Fitting a nanobody to a MarR family regulator

How does a protein grip a surface whose oily side chains lie among charged ones? This site on a MarR family transcriptional regulator from Roseobacteraceae is largely helical, with nonpolar residues that favor burial and charged neighbors that need water or a partner. Nothing here is measured at the bench: structures and outcomes alike come from computer prediction.

The target is: MNRDLHARRSAFNDVSRMRSMLFDRMIAPHGITMSQAWLLTQLFIEDDLTQSELAQRMHVGTVAVGGTLNRLEAQGLVERRTDSVDKRAKRVRLTPAAVPVGRAMARCEREINRITYGDIDEGELDAMFATLFRIRENLRAALDAGGADRAVSAPAAS

The starting nanobody is: QVQLQESGGGVVGPGGSLRLACAFSGRNFFIKYEAWFRQTPGEERDFVAAIAGGSSSTSYGDFVEGRFTITRDNAKNTVNLQMNFLKPEDTADYYCAALVLSPEGPLEFYWGQGTQVTVSS

The two are predicted to dock like this:
């Protein structure tokens, strides 16, 4: 049995899960969940998105996005308006009430990053992330090519 | 880098008014929101008010209770906080802030140095 492959898979999943657990604990006093924070992050990056566009960016179903939006709207953090072009679509915008929540989110992320990386050399982190970005692009290309033909034009590993 | 400078703080009696101003300068940035926060010694900064960068949409902290008004003057590149009916508990350092988006995507908060507001009883 290849113990190295198992250890790599376990670490990959554990890092992601543990960071999410820490964020959820830290953000809870500010009245939102991790899923709400992740949706708000999309709107901080680009506002005035449709519910479908949010679902696509988050890689989740539209129903799940709708449920999270209901809670955020009830808290006054987002507002929804019927799209002027497609009246079946709703556009989502942040309200200025999201500003203090965004500050809390940014502070939580900085603290989690300090906990995660604070004792690791910057050069090691740069090399690790450079490799991780390549891995992410390989996976994205495979997901995008999930149609009829394989992505034979993918860059050779060597 | 965006630069922020507050002005207009001072000493006022209960029920009085003050107008704070925040001047923004700097290049190659997009301000998503401008905001005011306040801080008393030993406490976290409290949210006072925010205004959206592309509209007149505003929000206020609960303790404001309709007494403060945030406005933007695009010609002067300033954001103002009109503070009316001031109470002793409004005594704090007041900070303006900008939530800035760079073309490359990180969300950042930039802060001024603060201006003191004292409401003497």
């Amino acid at each position: 049995m290849n113990r190295d492959l198992h250890a790599r898979r376990s670490a990959f999943n554990d890092v992601s899960r543990m960071r999410s657990m820490l964020f959820d604990r830290m953000i809870a006093p500010h009245g939102i969940t991790m899923s709400q924070a992740w949706l708000l992050t999309q709107l901080f990056i680009e506002d005035d998105l449709t519910q479908s566009e949010l679902a696509q960016r988050m890689h989740v179903g539209t129903v799940a996005v709708g449920g999270t939006l209901n809670r955020l709207e009830a808290q006054g953090l987002v507002e929804r308006r019927t799209d002027s072009v497609d009246k079946r679509a709703k556009r989502v915008r942040l309200t200025p009430a999201a500003v203090p929540v965004g500050r809390a989110m940014a502070r939580c992320e900085r603290e989690i990053n300090r906990i995660t990386y604070g004792d690791i050399d910057e050069g090691e982190l740069d090399a690790m992330f450079a490799t991780l970005f390549r891995i992410r692009e390989n996976l994205r290309a495979a997901l995008d090519a999930g149609g009829a033909d394989r992505a034979v034009s993918a860059p050779a590993a060597s | 880098q965006v630069q922020l400078q507050e002005s207009g703080g001072g000493v006022v009696g209960p029920g009085g008014s003050l107008r704070l101003a925040c001047a923004f300068s700097g290049r190659n940035f997009f301000i998503k929101y401008e905001a005011w926060f306040r801080q008393t010694p030993g406490e976290e900064r409290d949210f006072v008010a925010a205004i959206a960068g592309g509209s007149s949409s505003t929000s206020y902290g609960d303790f404001v209770e309709g007494r403060f008004t945030i406005t933007r003057d695009n010609a002067k590149n300033t954001v103002n906080l009109q503070m009316n009916f001031l109470k002793p508990e409004d005594t704090a350092d007041y900070y303006c802030a900008a939530l800035v988006l760079s073309p490359e995507g990180p969300l950042e908060f930039y802060w001024g140095q603060g201006t003191q507001v004292t409401v003497s009883s």

Residues are numbered sequentially along each chain, without an antibody numbering scheme. In the starting model, the binder's Y33 in CDR1 and A50, S57 and S59 in CDR2 gather around target P96. Its framework residues F37, F47 and W111, with F109 of CDR3, cover target V99, P100, G102 and R103, while its L99 and L107 in CDR3 meet target F44. Binder E44 forms a salt bridge with target R107. All mutations are in the nanobody, and each mutant is built on and compared with the working design, the best so far.

What does A52→Y do in CDR2? The mutant is predicted to bind far worse. The alanine only grazes target P96, and with tyrosine the complex cannot be modelled reliably. There may be no room for a large ring here, but that is an inference.

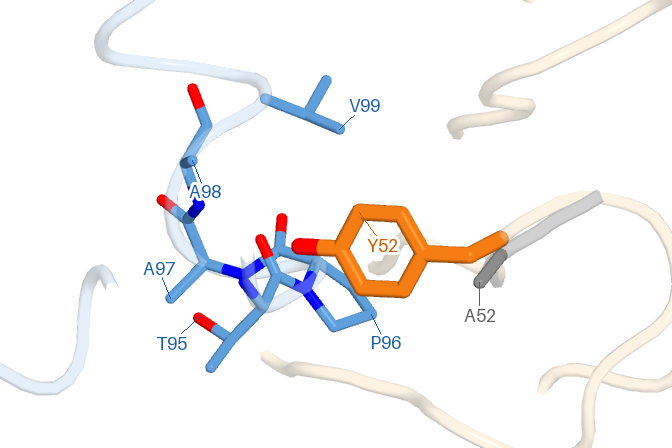
A52→Y is overlaid on the earlier pose near target T95, P96 and V99, with the old side chain gray, the new one orange and target residues blue. These views use one predicted model apiece and draw its polar contacts as dashes; only those that persist from model to model count as bonds in the text.

How about L101→M + G105→H, both in CDR3? This pair far outperforms the start in silico and becomes the working design. The leucine only brushes target F44 and I45, and neither the methionine nor either residue at binder position 105 keeps a lasting hold on the target. Binder L107 does gain contact with target M105. Perhaps the loop settles into a better shape, though neither mutation can be credited separately.

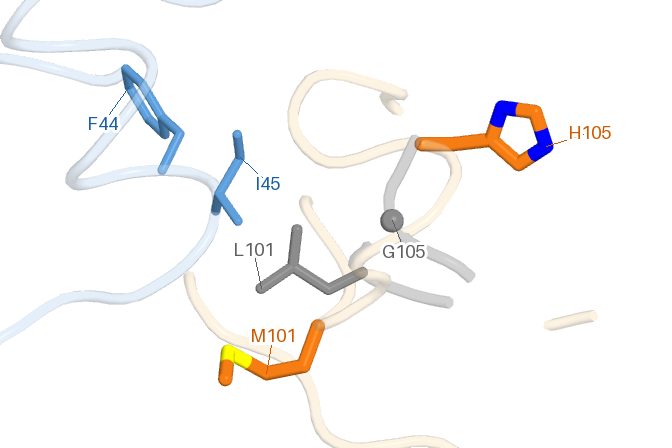
L101→M + G105→H is shown beside target F44 and I45.

What happens with S57→F + L107→Y? The result is expected to be a weaker binder. In CDR2, phenylalanine rests on target P96 as serine does. In CDR3, tyrosine keeps the leucine's contacts with target F44, G102 and M105, reaches T41 and A106, and hydrogen bonds to target T41 and E109. A longer list of contacts does not guarantee a better interface, and either mutation could be responsible.

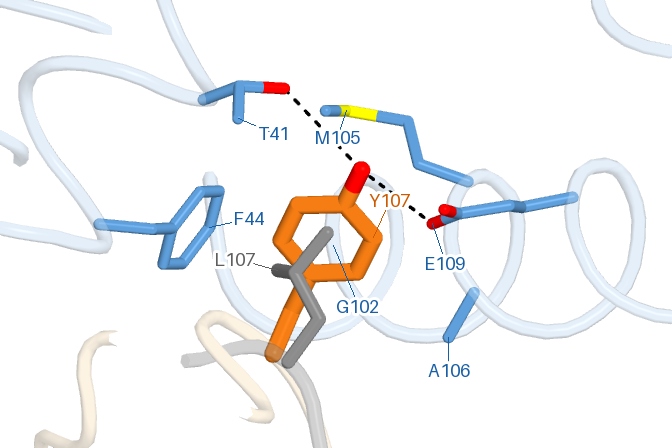
L107→Y is shown among target T41, F44, G102, M105, A106 and E109.

And A52→P + S59→T, both in CDR2? Predicted binding is much worse. Proline sits more fully against target P96 than alanine, threonine keeps the serine's contacts with target P96 and A97, and binder K32 gains target F44. These contacts do not explain the drop. Proline restricts the backbone and threonine adds a branch, so either might disturb a close fit.

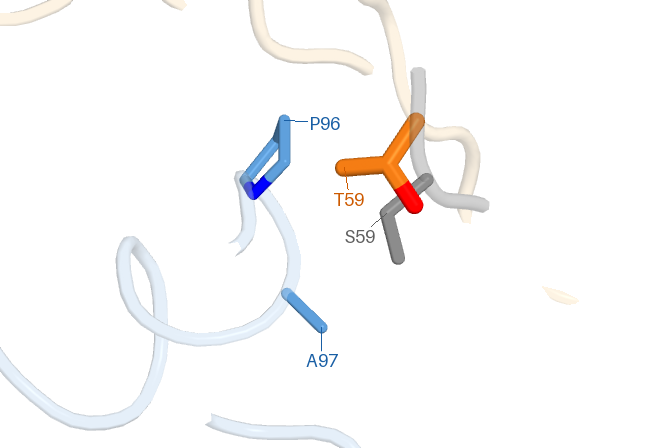
S59→T is shown next to target P96 and A97.

What follows from F109→P in CDR3? It underperforms in silico. The phenylalanine lies across target V99, G102 and R103, whereas proline makes no consistent contact. Binder K32 picks up target L94 and binder E108 pairs with target R110, apparently without making up the loss. Glycine leaves an open patch on a helix, which a flat ring is well shaped to cover.

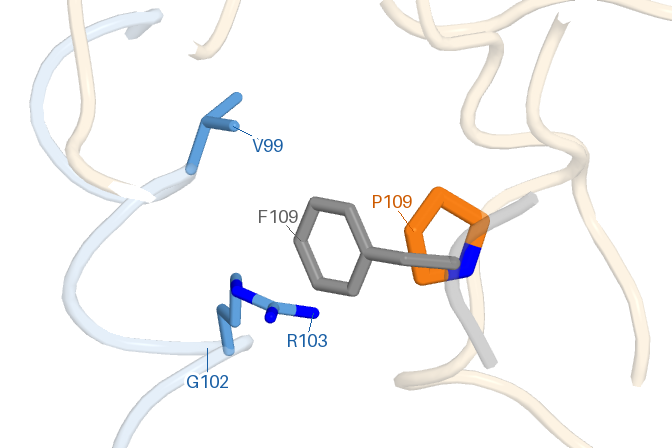
F109→P is shown with target V99, G102 and R103.

How does S59→D fare on its own? It is predicted to bind worse. Aspartate touches the same target residues as serine, P96 and A97. Neither side chain can pair with a charge, so the likely cost is drawing a carboxylate out of water with nothing in return.

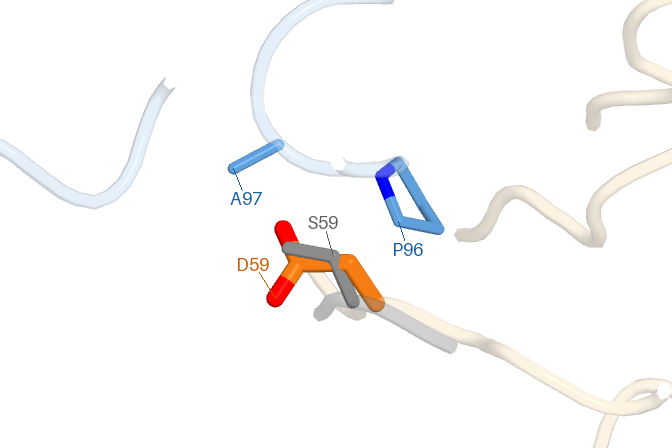
S59→D is shown beside target P96 and A97.

What about F109→S? A weaker binder is expected. Serine just skims target R103, giving up the ring's cover of V99 and G102. Binder L99 shifts from target F44 to V99, binder M101 takes up F44, and binder L107 loses target M105. Even relief of a close approach between positive charges, binder R45 and target R103, does not rescue it. Since serine and proline both fall short, the missing ring is the probable cause.

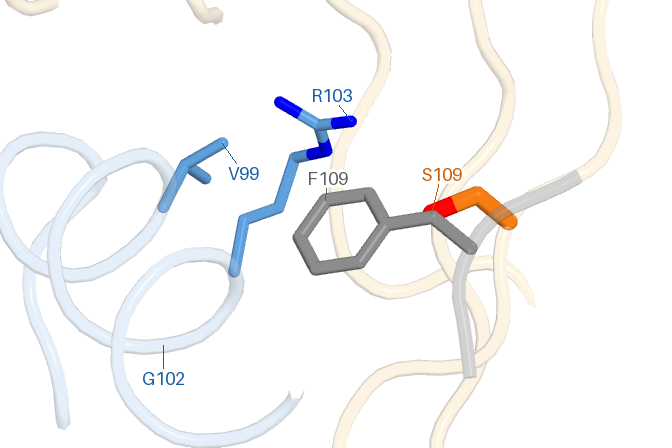
F109→S is shown near target V99, G102 and R103.

What does P106→G do to CDR3? In silico, the mutant underperforms. Proline nestles against target F44 and I45, while glycine has no stable contact. Binder M101 moves onto those two residues, but binder L107 loses target M105 and binder Y33 loses a hydrogen bond to the backbone of target T95. Proline plausibly supplies both a nonpolar surface and stiffness in the loop.

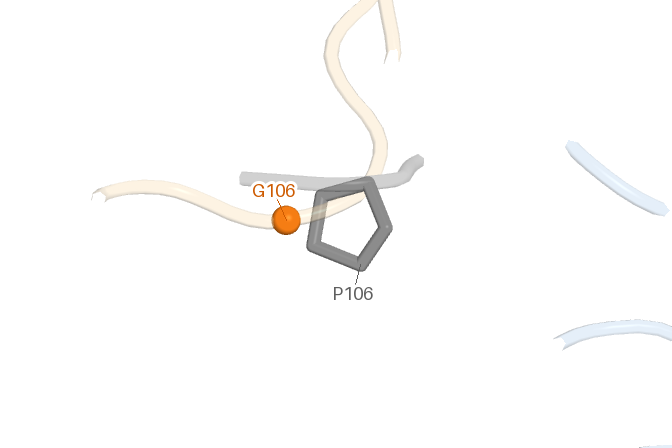
P106→G is shown with the old binder overlaid on the new pose, with no target residue near enough to draw.

Does K32→R in CDR1 make a difference? It is predicted to bind about equally well, and lysine stays. The lysine lies against target D47. Arginine forms a salt bridge with D47, touches target F44 and hydrogen bonds to the target backbone at L43 and F44, while binder Y33 loses its bond to target T95. Gains and losses may cancel, and either positive residue seems to suit this acidic neighbor.

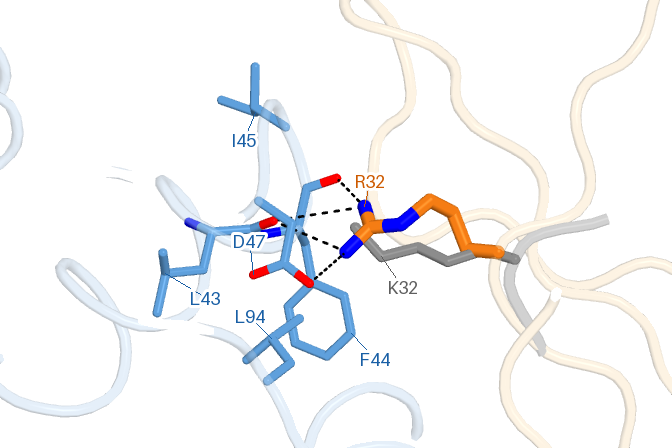
K32→R is shown with target L43, F44 and D47.

What comes of L99→D + P106→M in CDR3? This is expected to be a much weaker binder. Leucine presses against target F44, but aspartate hardly reaches it. Methionine abandons the proline's place on target F44 and I45 and only grazes target E109. Two nonpolar contacts with F44 fade together, a plausible explanation, although their shares cannot be separated.

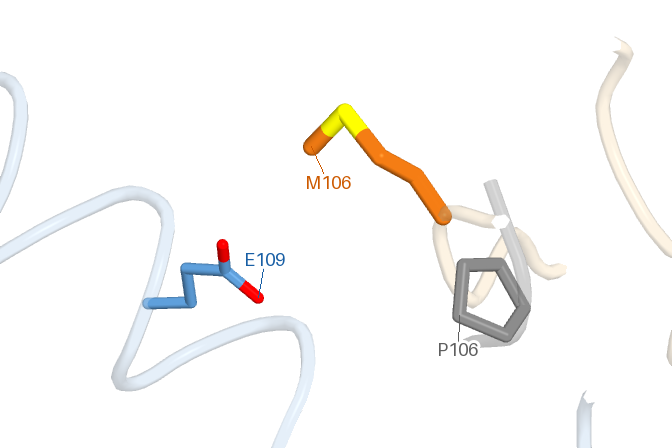
P106→M is shown near target E109, with the old binder overlaid on the new pose.

How does Y33→W play out in CDR1? It underperforms badly in silico. Tyrosine lies against target T95, P96 and V99 and hydrogen bonds to the T95 backbone. Tryptophan lacks that bond but adds target F44 and L94, while binder L107 loses target G102. The larger double ring may nudge neighboring parts of the interface out of position.

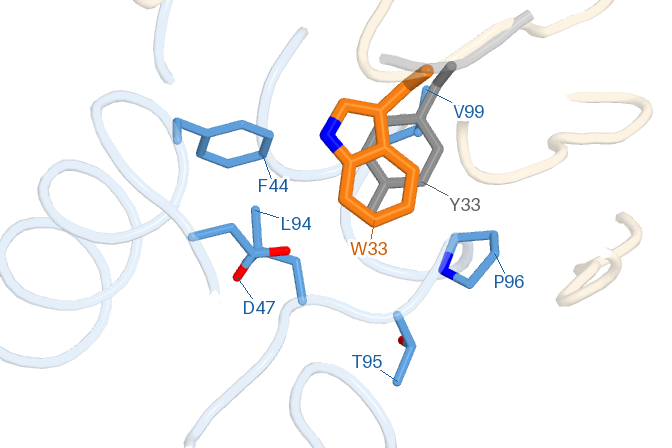
Y33→W is shown among target F44, L94, T95, P96 and V99.

And S59→I + L107→I? The pair is predicted to bind far worse. Each isoleucine keeps its predecessor's target partners: P96 and A97 for position 59, and F44, G102 and M105 for position 107. The only contact lost is between binder F47 and target V99. Branching next to the backbone may spoil the fit at either position, but the contacts say little about so large a fall.

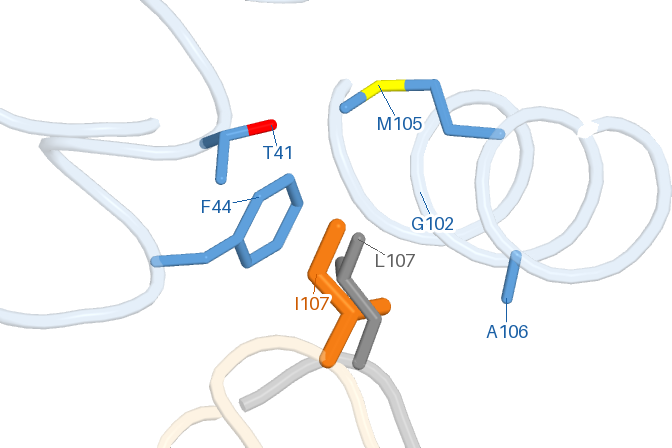
L107→I is shown with target F44, G102 and M105.

What is the effect of A50→L + S57→P in CDR2? A far weaker binder is expected. The alanine fits against target P96 and V99 and the serine against P96, but the mutant yields no trustworthy arrangement of the complex. Leucine may crowd the target, or proline may distort the loop.

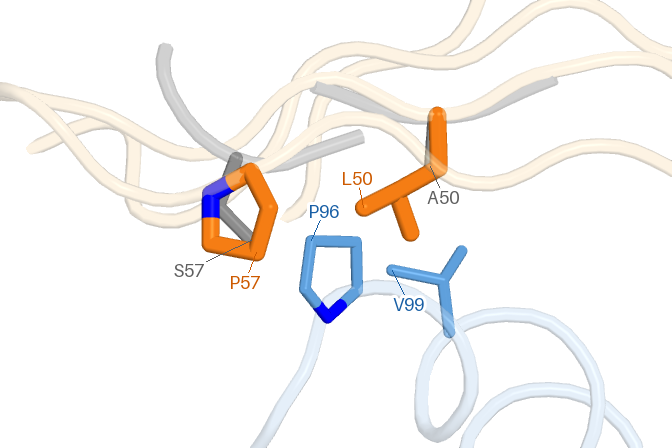
A50→L + S57→P is overlaid on the earlier pose beside target P96 and V99.

What about T58→F, also in CDR2? Predicted binding is essentially unchanged, and the mutation is not kept. Threonine and phenylalanine both make only glancing contact with target P96. This side chain probably points away from the interface, where extra bulk matters little.

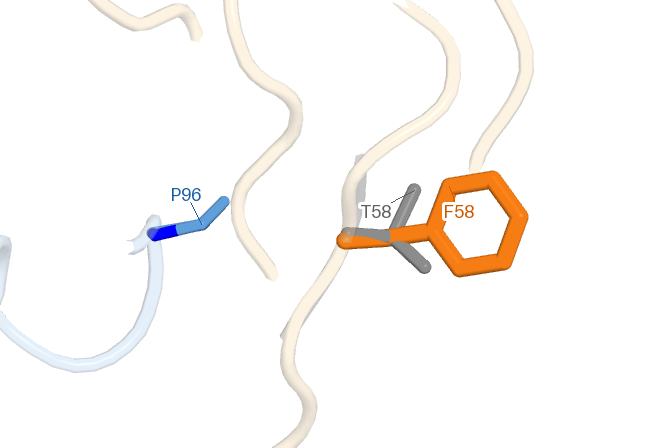
T58→F is shown near target P96.

How does L99→R fare? It is predicted to bind worse. Arginine still lies on target F44, as leucine does. Binder A52 gains target P96 and binder E108 pairs with target R110, but binder Y33 loses its hydrogen bond and binder L107 loses target G102. Together with the aspartate mutant, this suggests that a compact, uncharged side chain suits this spot beside F44.

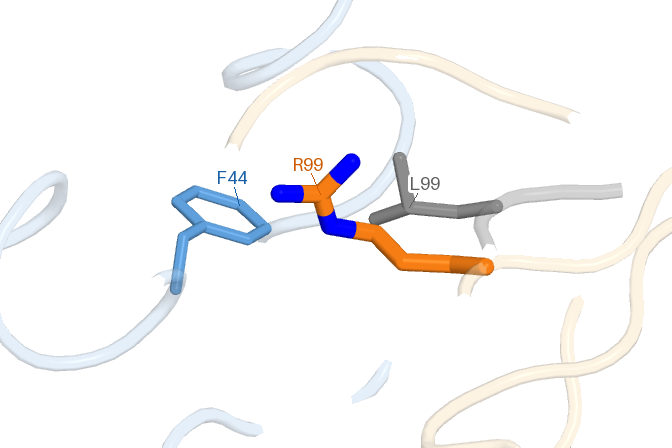
L99→R is shown against target F44.

What does F109→Y change? It performs about the same in silico, so phenylalanine remains. Tyrosine still covers target G102 and R103, and exchanges nonpolar contact with target V99 for hydrogen bonds to the backbone of V99 and R103. Set beside proline and serine, this points to the ring as the useful part, with the hydroxyl roughly breaking even.

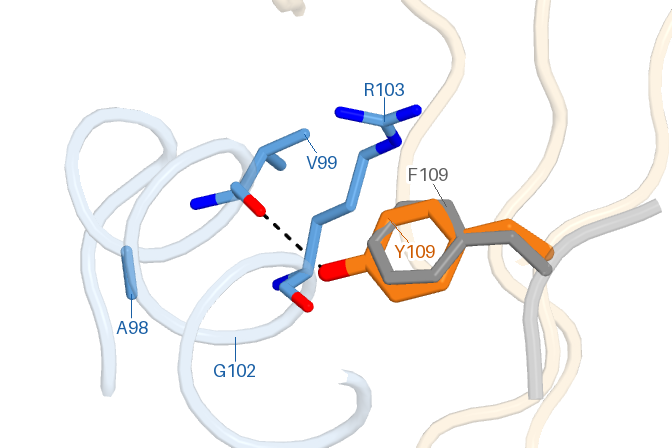
F109→Y is shown with target V99, G102 and R103.

What happens with Y33→F? The mutant is expected to be a stronger binder and becomes the working design. Phenylalanine gives up the hydrogen bond to target T95, keeps contact with T95, P96 and V99, and adds target L94. Binder M101 also reaches target E46. The bond may not repay the cost of burying a hydroxyl. Tryptophan lacks it too, so its poor showing more likely reflects size.

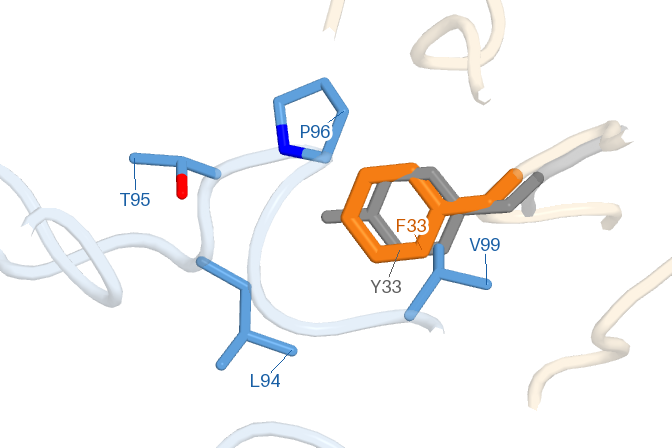
Y33→F is shown among target L94, T95, P96 and V99.

The best design overall carries Y33→F + L101→M + G105→H. It has a confidently modelled interface and is predicted to bind far better than the start.

Its sequence is: QVQLQESGGGVVGPGGSLRLACAFSGRNFFIKFEAWFRQTPGEERDFVAAIAGGSSSTSYGDFVEGRFTITRDNAKNTVNLQMNFLKPEDTADYYCAALVMSPEHPLEFYWGQGTQVTVSS

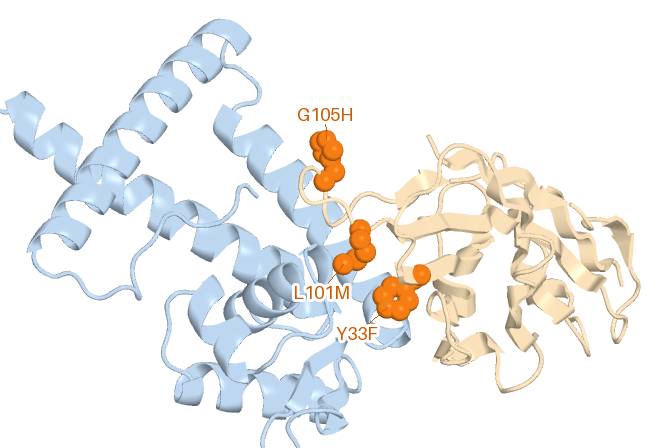
The whole final complex is shown with the target pale blue, the binder pale orange and the side chains that differ from the start as orange spheres.

So what does this target want? The predictions favor closely fitted, mostly nonpolar cover. Phenylalanine is preferred at binder position 33, against target L94 through V99, and phenylalanine or tyrosine at binder position 109, over target G102 and R103. Around target F44 they favor the binder's L99, P106 and L107, in a loop carrying M101 and H105 together. Binder position 32 accepts lysine or arginine beside target D47. The framework contacts of binder F37, F47 and W111 and the salt bridge from binder E44 persist, though none is tested by mutation.

Near target P96, the predictions favor keeping the binder's small A50, A52, S57 and S59, although much of that evidence comes from paired mutations. They argue against tyrosine at binder position 52, tryptophan at 33, charge at 59 or 99, and removing the ring at 109 or the proline at 106. On this surface, modelled binding seems to depend more on fit than on added contacts or hydrogen bonds.